# An antibody against Mms2, side chain by side chain

The surface this antibody was modelled to cover lay on Mms2, an E2 ubiquitin-conjugating protein from Coemansia: a patch of strands bearing two leucines, ringed by largely polar loops. Every structure and binding effect described here was computed, and none was measured.

The target sequence: MTEVPRNFRLLEELEQGEKGSSDGYCSYGLADPDDVLMYNWTASILGPLNTPFENRLYQVSLYCDDNYPKQPPKVRFITRINLPGVNQNTGEVDLRAIEYLDKWKSSYTIHMVLKALFTKMSRKESRLAQPAEHSVYASGSRPPTNQPLQRSTL

The starting antibody Fv: VH: EVQLLESGGGLVQPGGSLRLSCAASGFTFSSSRMSWVRQAPGKGLEWVSSIPKDDDDTYYADSVKGRFTISRDNSKNTLYLQMNSLRAEDTAVYYCARVPSYTSKDPSDQDVWGQGTTVTVSS VL: QAVLTQPASLSASPGASASLTCTLRSGFDVRYRAIYWYQQKPGSPPQYLLRYVTDSFKQQGSGVPSRFSGSKDASANAGILLISGLQSEDEADYYCMIIHELRYVFGGGTKLTVL

The predicted pose of the binder on its target:
């Protein structure tokens, strides 16, 4: 198997992200378009249908260090989310708690990371009460409770 | 071609019952979230009820909860709305609708609405 | 207070542009929501127009002309449907919608008149 150099791999991923993902639930690109080394990425995930995340937009940051793709990116939610495997104080994602990402392969991509997070949100154990939609990880806020989502009156 | 066709509307007295049907074709009905949306004469759209695909609970607007029951028969590609204890304010055109998947930007995965069936609740 | 508020009516001239607003109630944040838009002509069912989340994260309905587009005004907490190059067939009722806690929430609709 031929390993692709980091910069060529990330240029391919940037091109795919700029075309707009065909999946319809995520979007991604460089956090700073002038980041020629492509370290910092930003992404958005539209919460899965039939979940407490439905119709909510979740912003995610990814950091691809010099060892990417041999090592996975560091992944952090910017938007507050009550999701198993996400640190409720920092938004950092423990990839060992995310199916497929717990056994990282150099062939995995940023899009596959976002898909794995989307799939985790779809799981029954993720049907938990969610923080207010405008909440972000920037300073110490209290984490939401671990209770199933209660329906509001509209 | 994706199609939804509602039927079962009519004139009914307050307190009465009706069952609406929606025949679906042109898509994988069993994997789709289906909804009923109504529109009273001269008024806007009001969501009534949704039924996800397998394993999830049904959902109702507060105005119909306890009186209406949404159901589906995947073997017949048919969505139903059982309406009991009907009131004058339930008078509306009732639309059947499919909610699109997030799986692609494919136009065939988008919302589709039926032509509607009219329910009139009058003494 | 209604979750989504739309002006009841709007008038614009042929060839001009119309900007239809959909304002979210306090407690909702338009920046973090997908906004769905529907067109309804008299005697017809609603027709899906588009879903807008961001400029890079949007979906146009099948057969919907590119002169229909979405945007957001974060300072007003509002989704916006822009219709440019208005034509007489654009005269219709327009509804915005969000999905919230597994429920569909519609705005009251805007009647667009093209004169």
């Amino acid at each position: 198997m031929t390993e692709v150099p980091r910069n060529f791999r990330l240029l391919e991923e940037l091109e795919q992200g700029e075309k707009g993902s065909s999946d319809g639930y995520c979007s991604y690109g460089l956090a700073d378009p002038d980041d020629v080394l492509m370290y910092n990425w930003t992404a958005s995930i539209l919460g899965p249908l039939n979940t407490p995340f439905e119709n909510r937009l979740y912003q995610v940051s990814l950091y691809c260090d010099d060892n990417y793709p041999k090592q996975p990116p560091k992944v952090r939610f910017i938007t507050r989310i009550n999701l198993p495997g996400v640190n409720q104080n920092t938004g950092e994602v423990d990839l060992r708690a995310i199916e497929y990402l717990d056994k990282w392969k150099s062939s995995y991509t940023i899009h596959m990371v976002l898909k794995a997070l989307f799939t985790k949100m779809s799981r029954k154990e993720s049907r938990l009460a969610q923080p207010a939609e405008h909440s972000v990880y920037a300073s110490g806020s209290r984490p939401p409770t671990n209770q199933p989502l209660q329906r509001s009156t509209l | 071609e994706v199609q939804l066709l509602e039927s079962g509307g009519g004139l009914v007295q307050p307190g009465g019952s009706l069952r609406l049907s929606c025949a679906a074709s042109g898509f994988t009905f069993s994997s789709s979230r289906m909804s009923w949306v109504r529109q009273a004469p001269g008024k806007g759209l009001e969501w009534v009820s949704s039924i996800p695909k397998d394993d999830d609970d049904t959902y109702y607007a507060d105005s119909v909860k306890g009186r209406f029951t949404i159901s589906r028969d995947n073997s017949k590609n048919t969505l139903y709305l059982q309406m009991n204890s009907l009131r004058a304010e339930d008078t509306a055109v009732y639309y059947c609708a499919r909610v699109p998947s997030y799986t692609s930007k494919d136009p065939s995965d988008q919302d589709v609405w039926g032509q509607g069936t009219t329910v009139t609740v009058s003494s | 207070q209604a979750v989504l508020t739309q002006p009841a009516s709007l008038s614009a001239s042929p060839g001009a542009s119309a900007s239809l607003t959909c304002t979210l109630r306090s407690g909702f944040d338009v920046r973090y929501r997908a906004i769905y838009w529907y067109q309804q002509k008299p005697g017809s069912p609603p027709q899906y127009l588009l879903r807008y989340v961001t400029d890079s994260f949007k979906q146009q309905g099948s057969g919907v002309p590119s002169r229909f587009s979405g945007s957001k005004d974060a300072s007003a907490n509002a989704g916006i449907l822009l219709i440019s190059g208005l034509q007489s067939e654009d005269e219709a009722d327009y509804y915005c919608m969000i999905i919230h806690e597994l429920r569909y929430v519609f705005g009251g609709g805007t009647k667009l008149t093209v004169l």

H: and L: mark the antibody's heavy and light chains, and residues without a prefix belong to the target. Numbering is sequential along each chain. Each step edited the running best, initially the starting design, and was compared with it.

## Step 1

Threonine in place of H:Lys105, with asparagine in place of L:Leu102, gave a poorer predicted binder. The lysine had only grazed the target, while the leucine had rested against Asn50 and Glu54. Losing that packing may have mattered, but the variant could not be placed reliably.

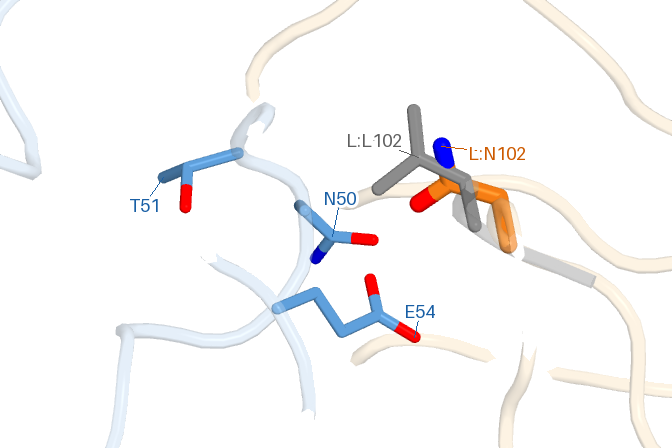
Asparagine (orange) in place of L:Leu102 (gray), with the target's Asn50, Thr51 and Glu54 in blue. Throughout, dashed lines are the polar contacts of just the one model drawn; a bond that most other predictions lack is treated as absent in the text.

## Step 2

With histidine in place of L:Arg33 and serine in place of L:Ile98, the design was predicted to bind far worse. The arginine had formed a salt bridge with Glu133; the isoleucine had scarcely reached Asn55. The new contacts were uncertain, but a shorter, mostly neutral histidine would hardly preserve that bridge.

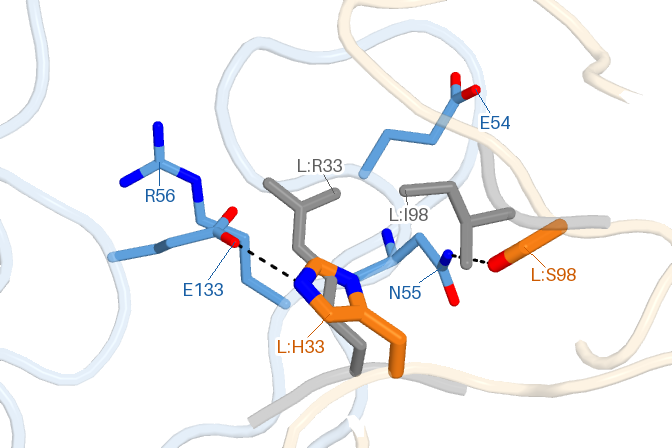
Histidine in place of L:Arg33 and serine in place of L:Ile98, near Asn55, Arg56 and Glu133.

## Step 3

Serine in place of H:Thr58, plus tryptophan in place of L:Tyr32, underperformed badly in silico. The threonine had made no lasting contact, whereas the tyrosine had leaned on His134 and shared a backbone hydrogen bond with Leu57. No dependable structure emerged; perhaps the larger ring did not fit.

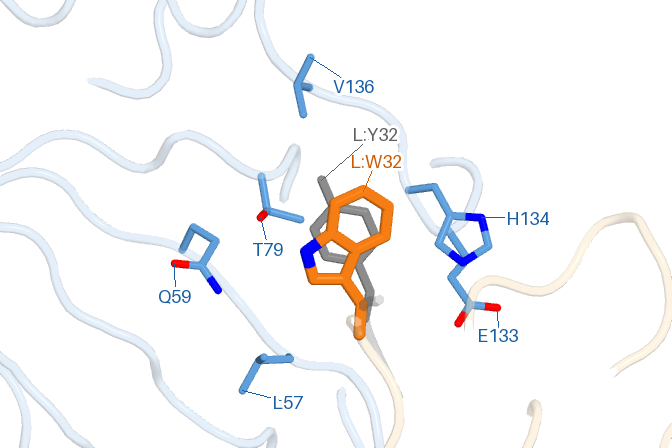
Tryptophan in place of L:Tyr32, beside Leu57, Gln59, Thr79 and His134.

## Step 4

Lysine in place of L:Arg33, alone, made a far poorer predicted binder, with no trustworthy pose. Notice that the charge was unchanged. Pairing with Glu133 beside the positive Arg56 probably depended on arginine's reach and its broad, hydrogen-bonding tip.

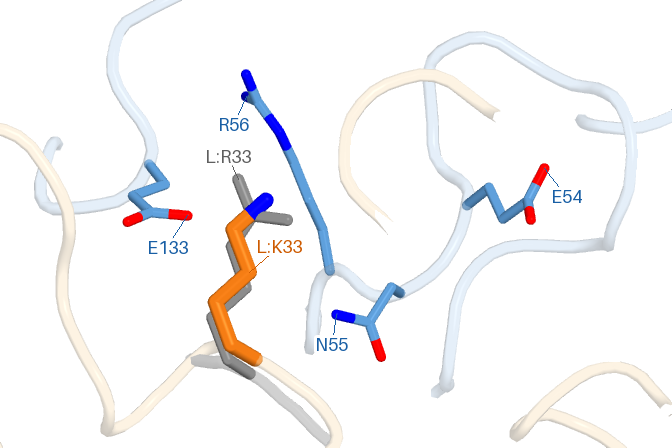
Lysine in place of L:Arg33, laid onto the earlier pose near Asn55, Arg56 and Glu133.

## Step 5

Proline in place of H:Ser104 was predicted to bind far better, and this variant became the running best. Serine's backbone hydrogen bond with Asp23 gave way to packing against Asp23 and Gly24. Elsewhere, H:Tyr102 gained a hydrogen bond to the Gly47 backbone, and L:Arg33 and L:Ala34 gained bonds to Asn55, though L:Leu102 left Glu54. Why would surrendering a hydrogen bond help? Proline's ring restricts the backbone, and plausibly held the third heavy-chain loop in a useful shape.

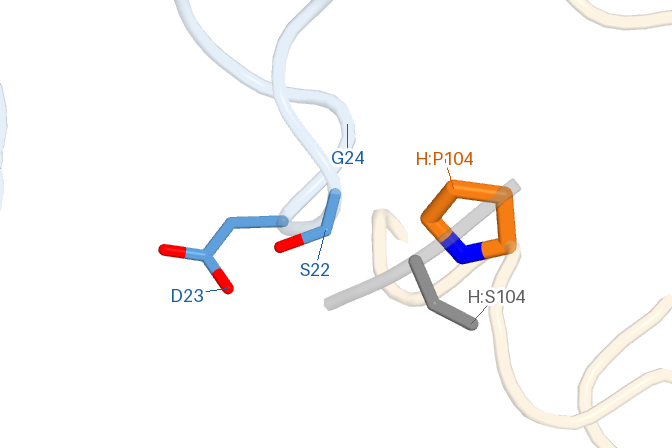
Proline in place of H:Ser104, beside Ser22, Asp23 and Gly24.

## Step 6

Leucine in place of H:Tyr59 and phenylalanine in place of L:Tyr32 greatly underperformed in silico. H:Tyr59 had lacked a steady partner, and L:Tyr32 had bonded to Leu57 through its backbone, which phenylalanine could also do. With the variant's placement unresolved, the contacts did not explain the loss.

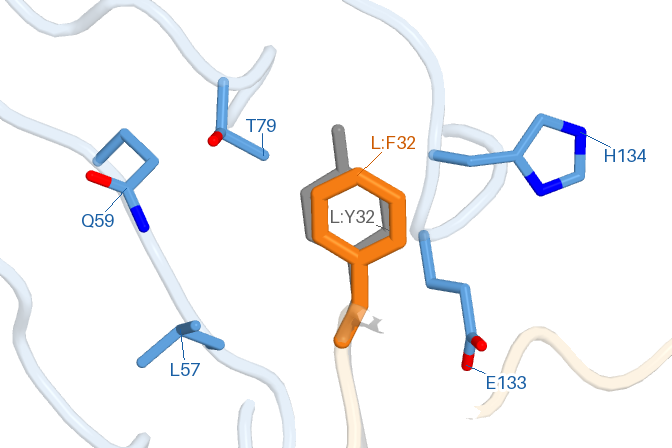
Phenylalanine in place of L:Tyr32, near Leu57, Gln59 and Thr79.

## Step 7

Isoleucine in place of both L:Phe28 and L:Leu102 produced a much poorer predicted binder, with uncertain contacts. The phenylalanine had merely brushed Glu133, and the leucine had lain against Asn50 and Thr51. Branching close to the backbone might have disturbed either light-chain loop.

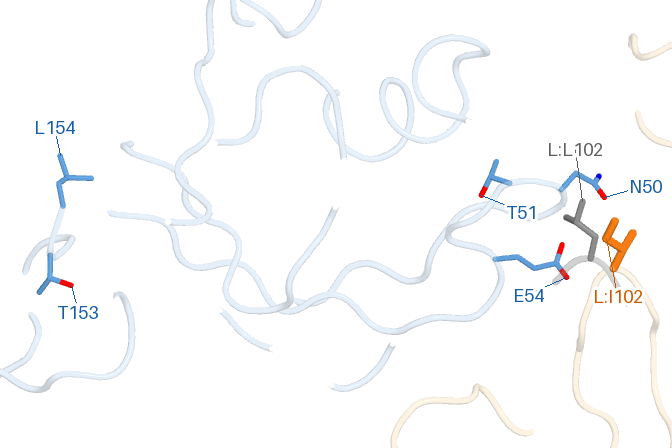
Isoleucine in place of L:Leu102, near Asn50, Thr51 and Glu54.

## Step 8

Given proline in place of L:Ala34 and valine in place of L:Ile99, the antibody was predicted to bind much worse. Both original residues had hydrogen-bonded to Asn55 through their backbones, and the isoleucine had also packed against Glu54 and Asn55. Proline lacks an amide hydrogen and valine is shorter, so either could have hurt; no reliable structure settled the matter.

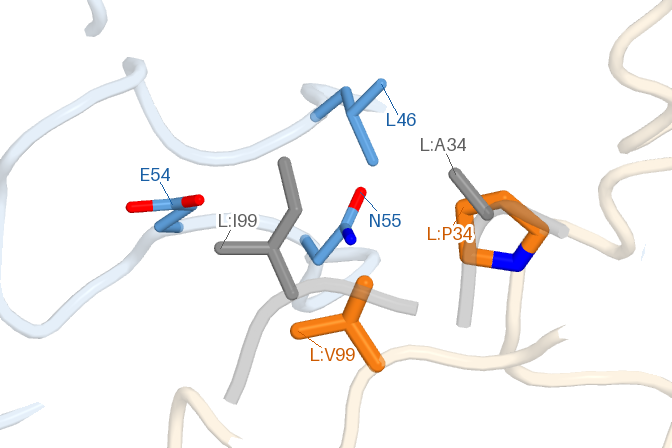
Proline in place of L:Ala34 and valine in place of L:Ile99, with Leu46, Glu54 and Asn55.

## Step 9

Aspartate in place of L:Arg33, with phenylalanine in place of L:Arg51, underperformed by a wide margin in silico. L:Arg33 had engaged Asn55 and Glu133, while the framework's L:Arg51 had only skimmed Gly24 and Leu46. Repulsion between aspartate and Glu133 was a reasonable suspect, although the new arrangement was unclear.

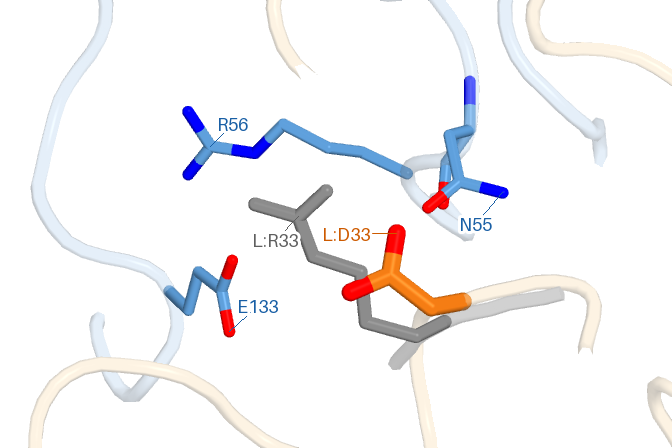
Aspartate in place of L:Arg33, laid onto the earlier pose beside Asn55, Arg56 and Glu133.

## Step 10

Glycine in place of H:Pro104 and arginine in place of L:Ala34 yielded a far poorer predicted binder that could not be positioned with confidence. Glycine removed the ring that had met Asp23 and Gly24, presumably loosening the loop, and arginine may have crowded the backbone pairing with Asn55.

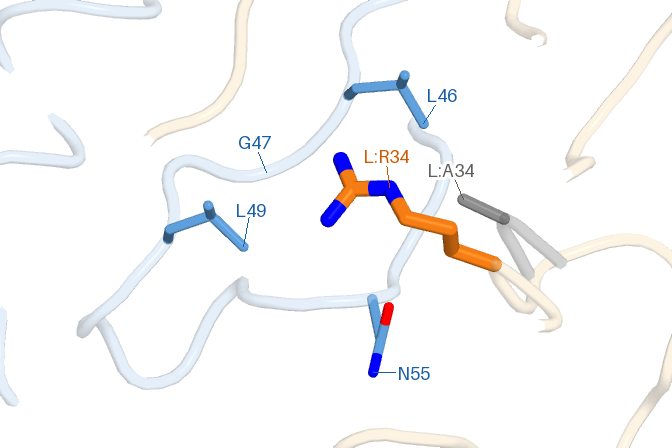
Arginine in place of L:Ala34, among Leu46, Gly47, Leu49 and Asn55.

## Step 11

The variant with tyrosine in place of L:Phe28 and histidine in place of L:Ile99 was predicted to bind far worse. The phenylalanine had hardly touched Glu133, but the isoleucine had sat against Glu54 and Asn55, where a polar ring may have fitted poorly. Its contacts could not be established, and the design from step 5 remained the running best.

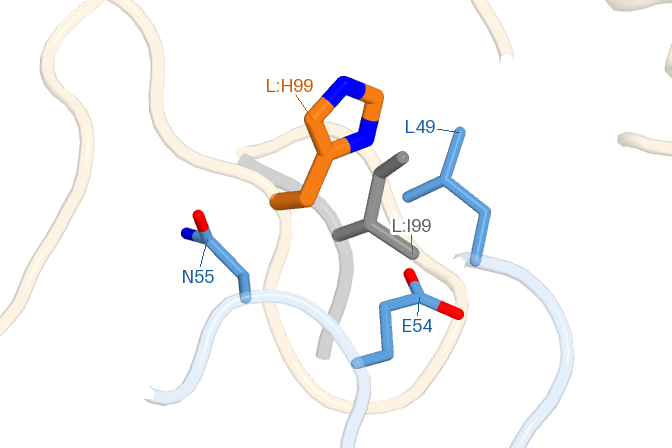
Histidine in place of L:Ile99, near Leu49, Glu54 and Asn55.

## Step 12

Glycine in place of H:Pro100, with phenylalanine in place of H:Thr103, outperformed the running best in silico, and both edits were carried forward. Threonine had only brushed Asp23, whereas phenylalanine settled against Gly24; glycine, like proline, barely reached Leu49. H:Tyr102 gained a hydrogen bond to the Asn55 backbone but lost packing on Pro48 and Phe118. The benefit could have come from a ring covering Gly24, from new freedom in the loop, or from both.

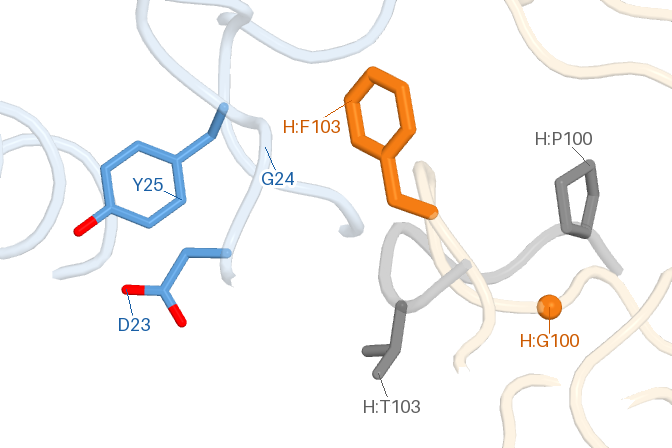
Glycine in place of H:Pro100 and phenylalanine in place of H:Thr103, with Asp23, Gly24 and Tyr25, the old binder laid onto the new pose.

## Step 13

Histidine in place of H:Phe103 and threonine in place of L:Ala34 gave a better predicted binder, which became the running best. Histidine traded packing on Gly24 for a hydrogen bond to Tyr25, something phenylalanine's ring could not offer, while threonine kept alanine's contacts with Asn55.

The pose also shifted. H:Tyr102 and H:Pro104 moved against Tyr25, and H:Tyr102 regained Pro48 but lost its bond to Asn55. H:Arg33 and L:Arg33 lost packing on Asn50 and Glu133, respectively. The closer fit around Tyr25 may have outweighed these losses, though neither edit was tested alone.

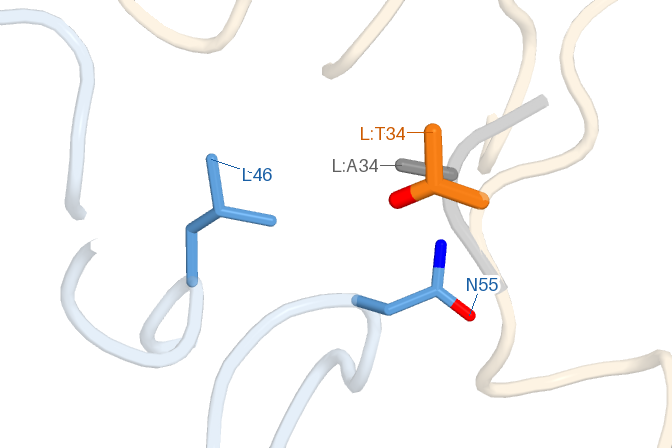
Threonine in place of L:Ala34, beside Leu46 and Asn55.

## Step 14

With leucine in place of H:Tyr102 and threonine in place of L:Asp29, the design underperformed in silico and was set aside. Tyrosine had spanned Tyr25 and Leu46 through Leu49, bonding to the Gly47 backbone; leucine retained only Leu49. H:His103 and H:Pro104 also lost Tyr25, and L:Tyr32 lost Thr79. Threonine kept the backbone bond to Glu133 and added packing there, so the missing aromatic ring seemed the likelier cause.

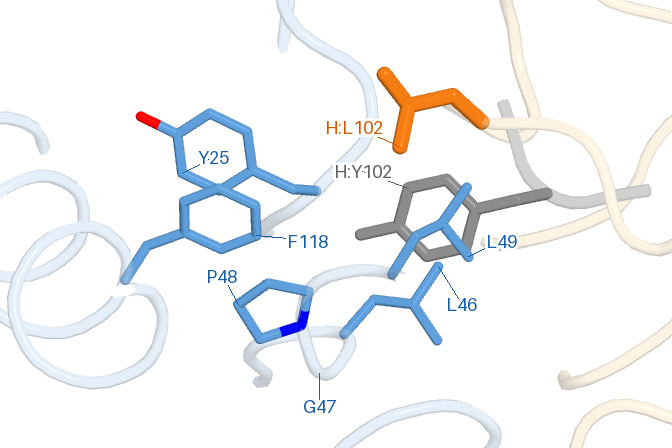
Leucine in place of H:Tyr102, with Tyr25, Leu46 through Leu49, and Phe118.

## What this target wanted

The best design overall came from step 13 and was predicted to bind far better than the start. It carried H:Gly100, H:His103, H:Pro104 and L:Thr34, and its interface was modelled with confidence.

Its sequence: VH: EVQLLESGGGLVQPGGSLRLSCAASGFTFSSSRMSWVRQAPGKGLEWVSSIPKDDDDTYYADSVKGRFTISRDNSKNTLYLQMNSLRAEDTAVYYCARVGSYHPKDPSDQDVWGQGTTVTVSS VL: QAVLTQPASLSASPGASASLTCTLRSGFDVRYRTIYWYQQKPGSPPQYLLRYVTDSFKQQGSGVPSRFSGSKDASANAGILLISGLQSEDEADYYCMIIHELRYVFGGGTKLTVL

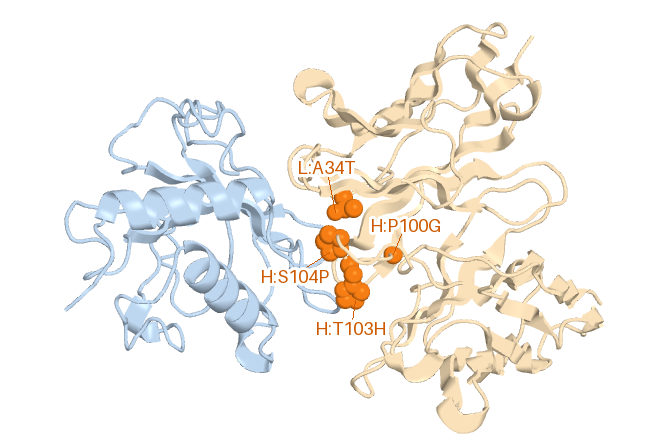
The whole final complex, with the target pale blue, the binder pale orange and side chains differing from the start as orange spheres.

So what should we take away? On the heavy chain, the predictions favored a broad aromatic at H:Tyr102, a rigid proline at H:104 and, alongside its companion edits, a hydrogen-bonding ring at H:His103, all gathered around Tyr25. On the light chain, they favored arginine specifically at L:33, facing Glu133, and a small residue at L:34 whose backbone could pair with Asn55. They also favored keeping L:Tyr32 by Leu57 and the aliphatic L:Ile99 and L:Leu102 along the loop from Asn50 to Asn55, though that evidence came from paired edits.

Other modelled contacts went untested: L:Phe57 covered Leu46 and Leu57, H:Arg33 paired with Glu54, and H:Asp55 and H:Asp57 paired with Arg127.

The predictions argued against even lysine at L:33 and, less directly, against proline or arginine at L:34, leucine at H:102 and glycine at H:104. On this surface, a similar-looking side chain was often a poor substitute.